Student: The target is a bacterial BrnT family toxin: MAASFDWNPDKNRQLAEERGVTFERVVSSIERGGIVDVLEHPDQERCPGQMIYVVDIGQYLHLVPFVTTPDGTRFLKTIIPSRKAMRDYRRRP

The starting binder is a nanobody, numbered sequentially along its chain: EVQLVESGGGLVQPGGSLRLSCTTSTSNVRIYLMGWYRQAPGKQRELVASITGGGATNYADSMKGRFTISRDNARNTVFLEMNNLTTEDTAVYYCNALLRVRGRNPGDYWGQGTQVTVSS

This is the structural model for those sequences.
């Protein structure tokens, strides 16, 4: 059984215009096995249950923070390219 | 393929208690997020409680401190303790997990559900 995903459509359009990435690309990568890791948001007191996908998009790692909605859908909040993730997960030449 | 196995559902009178459990079919997993959801007839599925791999818990506001989620990492098991049950708690309860099987990418899994019926 696959996860359901959703997002703010205005944020998706902004990401497409400003960064050339979309949540559809994130979902496509996830469906092809592109999740490298899952992290907890560092401040669980203020952001309880917020998690972060580490996702490979176009050979670069992105952080995709998400919350789970009451119906079990993973609501994607944004897409952040991460030099730190590249260092942490892609150090092996 | 890894499966989630729920148990502990059943028939209980109002004011009663039940303990649900959810266990992965294999121990070679790392659990990032695990949760309990419920769906009553004619209603949409709703979150009851979730717990992260680090132990942080989140509860739906409507549970009012009556339900407790906990985990036993040694057995890859998550529990839902339900107390002071009312007929409004009647539903199928589903376990969900975001987990990694050793050597594989993380993925989402759902159990088949366990029925909880609160009736006098």
């Amino acid at each position: 059984m696959a996860a359901s995903f959703d997002w703010n459509p205005d944020k998706n359009r902004q990401l497409a215009e400003e960064r050339g990435v979309t949540f559809e690309r994130v979902v496509s990568s996830i469906e092809r096995g592109g999740i490298v890791d899952v992290l907890e948001h560092p401040d669980q007191e203020r952001c309880p249950g917020q998690m972060i996908y580490v996702v490979d998009i176009g050979q670069y790692l992105h952080l995709v923070p998400f919350v789970t909605t009451p119906d079990g859908t993973r609501f994607l909040k944004t897409i952040i390219p991460s030099r730190k993730a590249m260092r942490d997960y892609r150090r092996r030449p | 393929e890894v499966q989630l196995v729920e148990s502990g559902g059943g028939l209980v009178q109002p004011g009663g208690s039940l303990r649900l459990s959810c266990t992965t079919s294999t121990s070679n997993v790392r659990i990032y997020l695990m949760g309990w959801y419920r769906q009553a007839p004619g209603k949409q599925r709703e979150l009851v409680a979730s717990i992260t791999g680090g132990g942080a818990t989140n509860y739906a506001d409507s549970m009012k401190g009556r339900f407790t989620i906990s985990r036993d990492n040694a057995r890859n098991t998550v529990f839902l303790e339900m107390n002071n049950l009312t007929t409004e708690d009647t539903a199928v309860y589903y376990c969900n997990a975001l987990l990694r099987v050793r050597g594989r990418n993380p993925g989402d899994y759902w159990g088949q559900g366990t029925q909880v019926t609160v009736s006098s």

Where do they meet?

Tutor: On the target's strand residues Val36 to Val38, Glu40, Met51, Tyr53, Phe66 and Arg74, and on nearby loops. Every structure and binding effect here is a computer prediction, not a measurement. Each mutant is compared with the parent sequence, the best nanobody so far.

Student: What about serine in place of Leu33 and arginine in place of Leu98? The leucines rest on the target's Met51 and Val38, respectively.

Tutor: By the model, that mutant is far less likely to bind. No reliable pose emerges, perhaps because polar side chains suit these greasy contacts poorly.

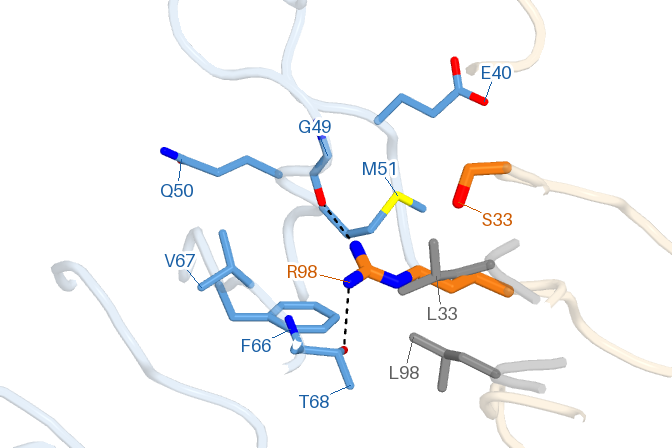
Ser33 and Arg98 with target Met51, Phe66 and Thr68; in close-ups, old side chains are gray, new ones orange and target residues blue. Throughout, dashed lines are the polar contacts of just the one model drawn; the description keeps to bonds found in a majority of the models.

Student: And glycine in place of Thr52, with glutamate in place of Asp108? Thr52 hydrogen-bonds to target Glu40 and touches Met51; Asp108 forms a salt bridge with target Arg74.

Tutor: Predicted binding becomes less likely. Glutamate keeps the bridge, but glycine only grazes Glu40, so losing threonine's hydroxyl and packing may be the cost.

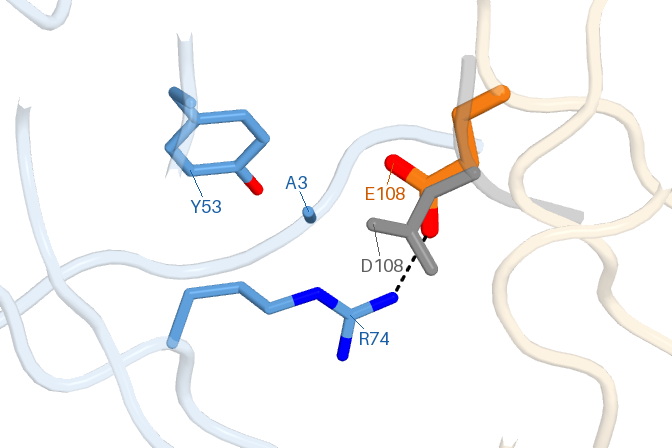
Glutamate in place of Asp108, with target Ala3, Tyr53 and Arg74.

Student: Histidine in place of Asn58, and valine in place of Pro106? Asn58 has no steady partner, while Pro106 lies against target Ile35, Asp37 and Val38.

Tutor: The model finds this more likely to bind, so it becomes the parent sequence. His58 meets target Pro48, Val106 keeps only Ile35, and the binder's Arg30 gains a salt bridge to Asp37. Those additions may outweigh two hydrogen bonds lost elsewhere, though neither mutation can be credited alone.

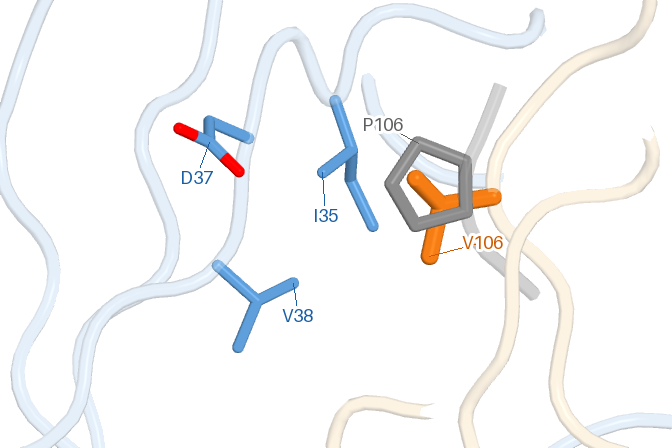
Valine in place of Pro106, with target Ile35, Asp37 and Val38.

Student: Glutamine in place of Asn96, and aspartate in place of Leu98? Asn96 hydrogen-bonds to target Arg74, and Leu98 now touches target Val38 and Tyr53.

Tutor: Far less likely to bind, the model says, with no convincing pose. Burying a charge against that hydrophobic patch is a plausible cause.

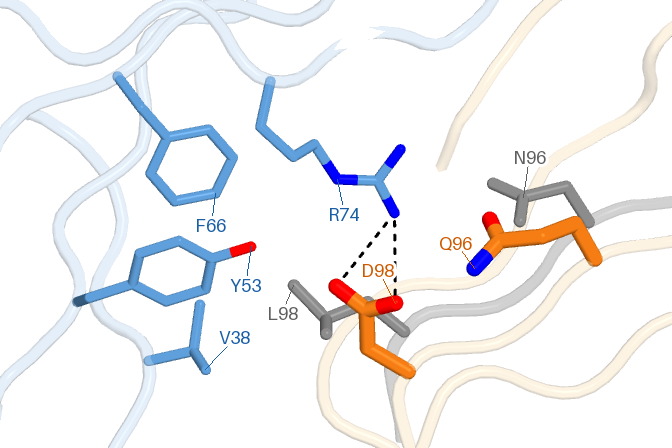
Gln96 and Asp98 with target Val38, Tyr53, Phe66 and Arg74.

Student: Asparagine in place of Tyr32, and methionine in place of Asp108? Tyr32 hydrogen-bonds to target Asp37 and leans on Val38; Asp108 touches target Ala3 besides Arg74.

Tutor: The predicted chance of binding falls sharply, and the pose is uncertain. Asparagine lacks tyrosine's reach and methionine cannot form a salt bridge; either could matter.

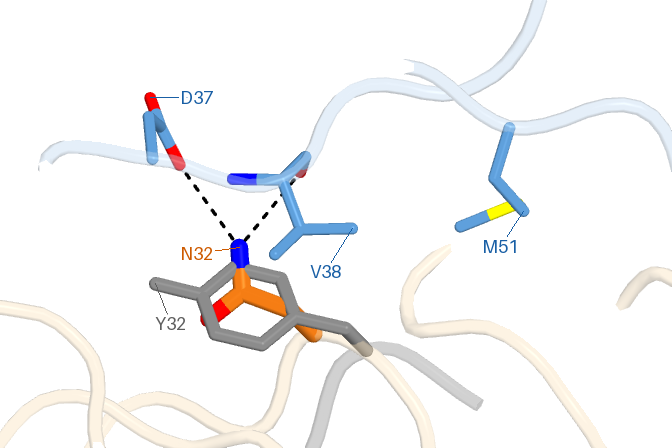
Asparagine in place of Tyr32, with target Asp37, Val38 and Met51.

Student: What of arginine in place of Asn96, the partner of target Arg74, and serine in place of Asn105, which touches target Gly33?

Tutor: This mutant is more likely to bind, by the model, and takes over as parent sequence. Ser105 stays on Gly33, while Arg96 hydrogen-bonds to the backbone of target Gly72. That bond may offset its proximity to the equally positive Arg74, though serine could also contribute.

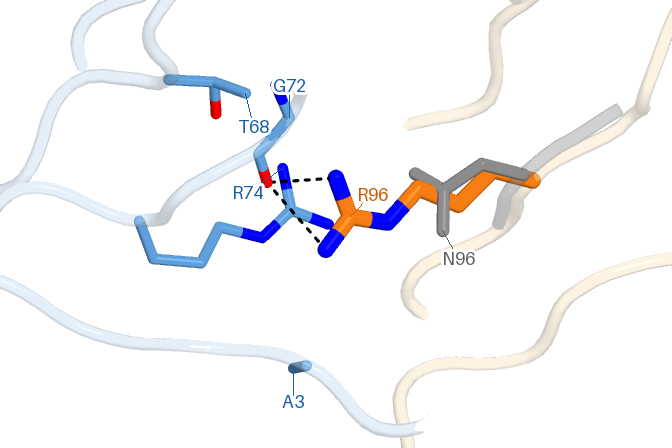
Arginine in place of Asn96, with target Thr68, Gly72 and Arg74.

Student: Tyrosine in place of Gly53, and aspartate in place of Gly54? Gly53 grazes target Glu40, and Gly54's backbone hydrogen-bonds to it.

Tutor: Binding is much less likely in the model, which settles on no pose. The loop may need glycine's flexibility, and aspartate could repel Glu40.

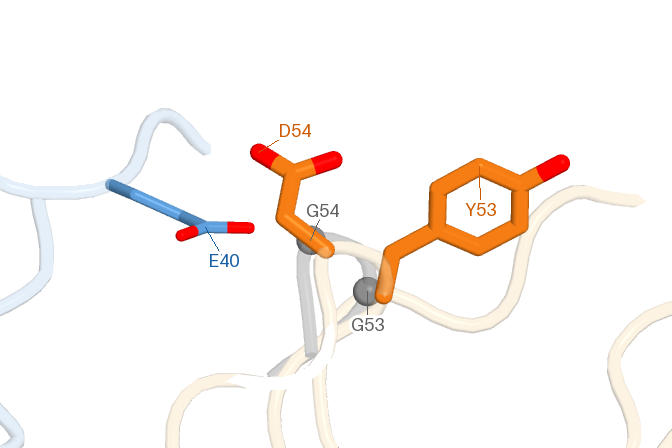
Tyr53 and Asp54 overlaid on the parent's pose, with target Glu40.

Student: Phenylalanine in place of Gly54, beside target Glu40, and aspartate in place of Ser105, on target Gly33?

Tutor: The model rates it far less likely to bind and cannot place it confidently. Both replacements for Gly54 add bulk, which hints at little room, but neither comes alone.

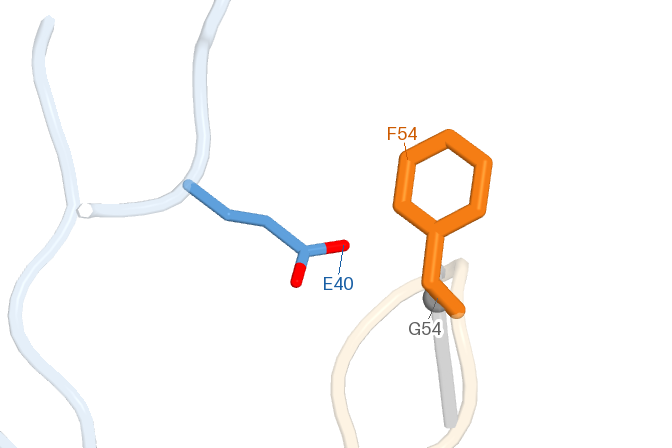
Phenylalanine in place of Gly54, overlaid on the parent's pose, with target Glu40.

Student: Glutamate in place of Met34, asparagine in place of His58, and isoleucine in place of Leu98? Met34 has no steady contact, His58 now just brushes target Pro48, and Leu98 touches target Val38 and Tyr53.

Tutor: Together they make predicted binding more likely, and all three enter the parent sequence. Ile98 sits against target Phe66 and Arg74, Asn58 meets Pro48, and the binder's Arg96 now packs against Arg74. Isoleucine's branching may fit better here. Glu34 has no steady partner, so contacts don't explain any part it plays.

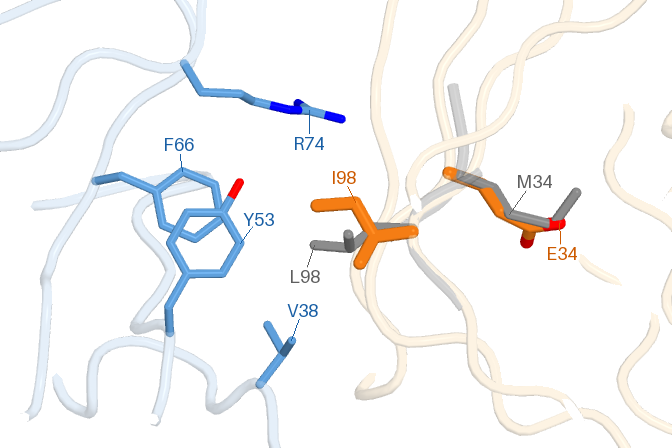
Ile98 and Glu34 with target Val38, Tyr53, Phe66 and Arg74.

Student: Lysine in place of Tyr32, isoleucine in place of Gly53, and glutamate in place of Asp108? The originals meet target Asp37 and Val38, Glu40, and Ala3 and Arg74, respectively.

Tutor: That is far less likely to bind, by the model, and no dependable pose appears. Lysine might complement Asp37, but the lost ring or a crowded loop could outweigh that.

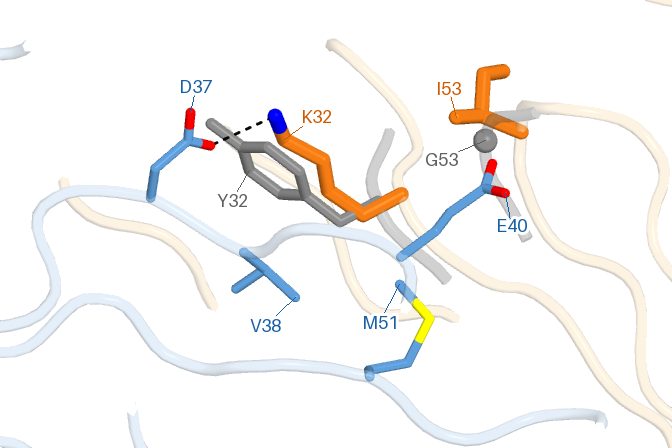
Lys32 and Ile53 with target Asp37, Val38, Glu40 and Met51.

Student: Tyrosine in place of Ser105, on target Gly33, with glutamate in place of Asp108, on target Ala3 and Arg74?

Tutor: The computed likelihood of binding drops steeply. Yet Tyr105 spreads over target Ile35, Asp37 and Val38, and Glu108 keeps the salt bridge. The Ala3 contact goes, and the binder's Tyr32, Ala56 and Arg96 lose packing while other contacts form. The larger side chains may shift the fit, but contacts hardly explain so big a fall.

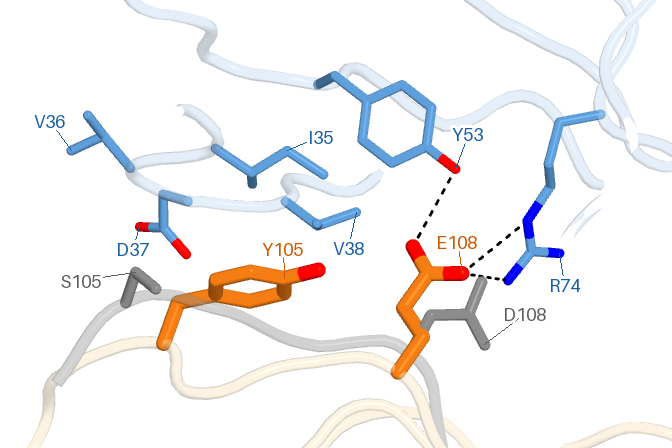
Tyr105 and Glu108 with target Ile35 to Val38 and Arg74, the parent overlaid on the mutant's pose.

Student: Isoleucine in place of Arg100, which hydrogen-bonds to target Val36's backbone, and serine in place of Asp108, paired with target Arg74?

Tutor: The model makes binding much less likely and offers no trustworthy pose. Isoleucine's side chain cannot hydrogen-bond and serine is uncharged, so two anchors probably go at once.

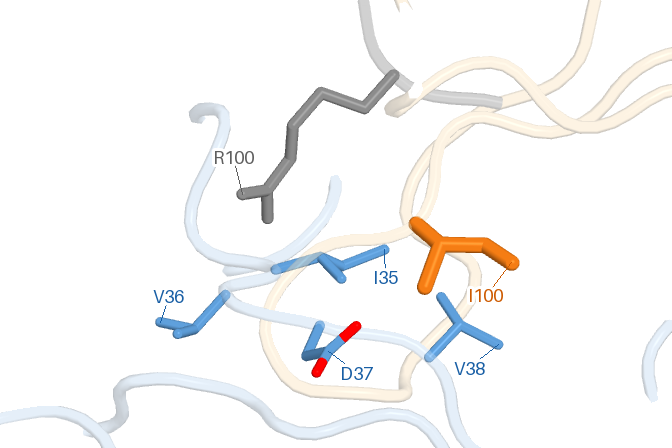
Isoleucine in place of Arg100, overlaid on the parent's pose, with target Ile35 to Val38.

Student: Methionine in place of Glu34, asparagine in place of Arg96, and leucine in place of Ile98? Glu34 has no steady partner, Arg96 meets target Gly72 and Arg74, and Ile98 meets target Phe66 and Arg74.

Tutor: Restoring those starting residues leaves it far less likely to bind, by the model. Asn96 again hydrogen-bonds to Arg74 and Leu98 returns to target Val38 and Tyr53, while the binder's Leu33 loses Met51. This supports the parent's trio as a group, without isolating a member.

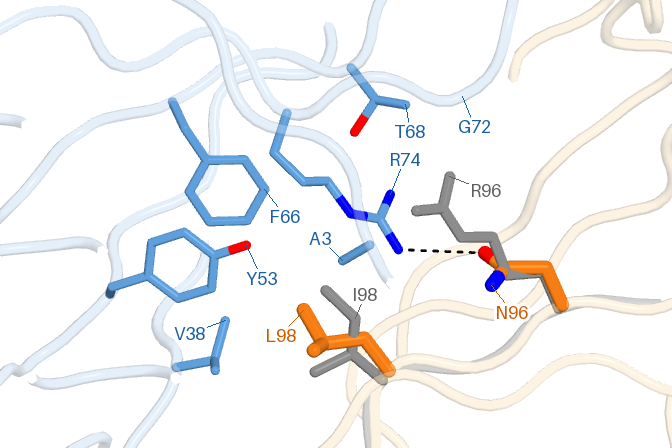
Leu98 and Asn96 with target Val38, Tyr53, Phe66, Gly72 and Arg74.

Student: Tyrosine in place of Ile98, on target Phe66 and Arg74, and asparagine in place of Ser105, on target Gly33?

Tutor: Predicted binding is far less likely, with no clear pose. Earlier parents accommodate Asn105, so suspicion falls on tyrosine, which may be too large.

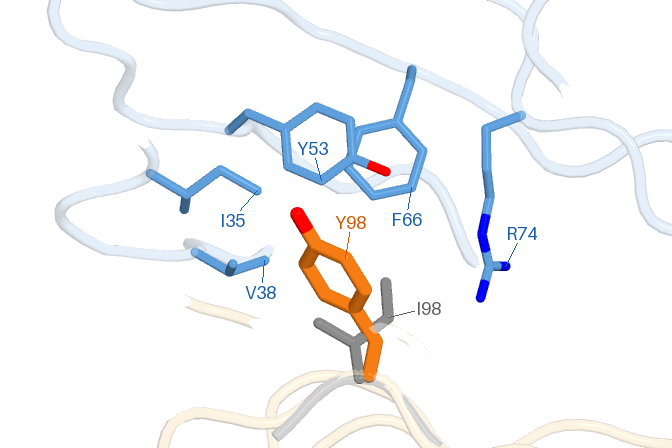
Tyrosine in place of Ile98, overlaid on the parent's pose, with target Tyr53, Phe66 and Arg74.

Student: Phenylalanine in place of Tyr32, asparagine in place of Arg96, and proline in place of Val106? The originals touch target Asp37 and Val38, Gly72 and Arg74, and Ile35, respectively.

Tutor: By the model, this one is less likely to bind. Phe32 keeps Val38 but loses the hydrogen bond to Asp37, and Asn96 bonds to Arg74 instead of Gly72. Pro106's wider contact, from Ile35 to Val36 and Val38, apparently fails to compensate.

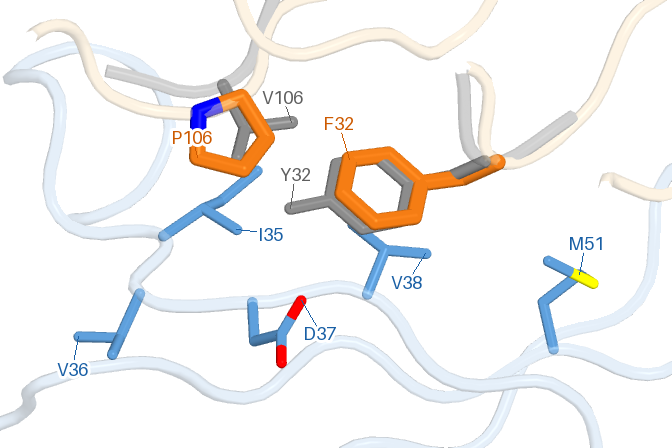
Pro106 and Phe32 with target Ile35 to Val38 and Met51.

Student: Proline in place of Tyr32, arginine in place of Gly53, and serine in place of Arg96? The originals meet target Asp37 and Val38, Glu40, and Gly72 and Arg74, respectively.

Tutor: The model judges it much less likely to bind and finds no secure pose. Arginine might suit Glu40, but proline could distort its loop and serine probably cannot reach Gly72.

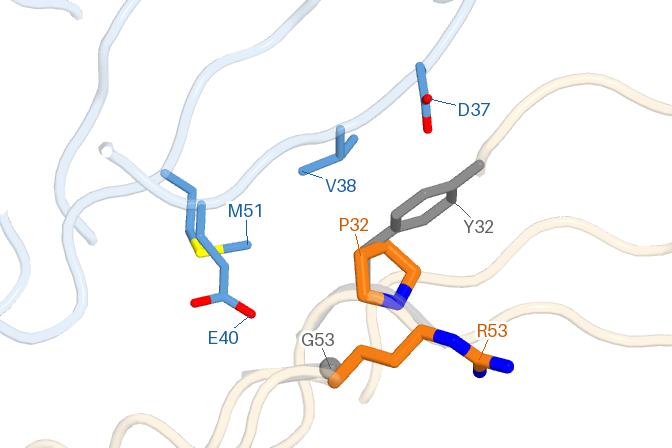
Pro32 and Arg53 with target Asp37, Val38, Glu40 and Met51.

Student: Which design is best overall?

Tutor: The parent sequence carrying Glu34, Arg96, Ile98, Ser105 and Val106. By the model, it is far more likely to bind than the start, with a confidently predicted interface: EVQLVESGGGLVQPGGSLRLSCTTSTSNVRIYLEGWYRQAPGKQRELVASITGGGATNYADSMKGRFTISRDNARNTVFLEMNNLTTEDTAVYYCRAILRVRGRSVGDYWGQGTQVTVSS

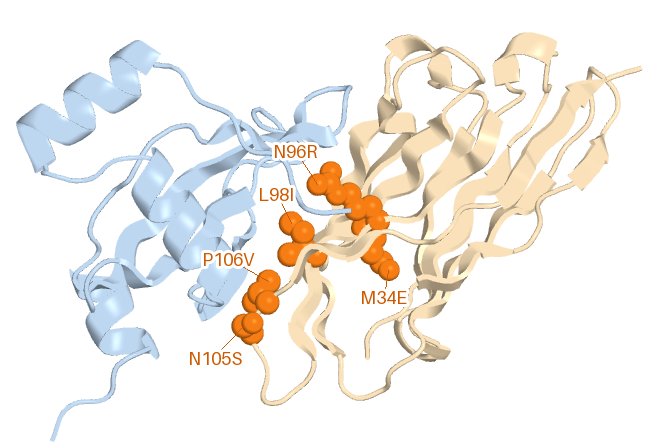
The final complex, target pale blue and binder pale orange, with side chains that differ from the start as orange spheres.

Student: So what does this target want from a binder?

Tutor: The predictions favor polar anchors around hydrophobic packing. For anchors, keep the binder's Tyr32 on target Asp37, Thr52 on Glu40, Arg96 and Arg100 on the backbones of Gly72 and Val36, and the short, acidic Asp108 on Arg74. For packing, they favor Leu33 on target Met51, Ile98 on Phe66 and Val106 on Ile35, with a small serine at 105. The binder's framework also contributes, with Leu47 on target Pro70 and Trp110 on Met1.

They disfavor bulk at binder positions 53 and 54, charge or a large ring at 98, and replacing Tyr32 or Asp108, even conservatively. Since mutations always come in groups, each preference is an inference.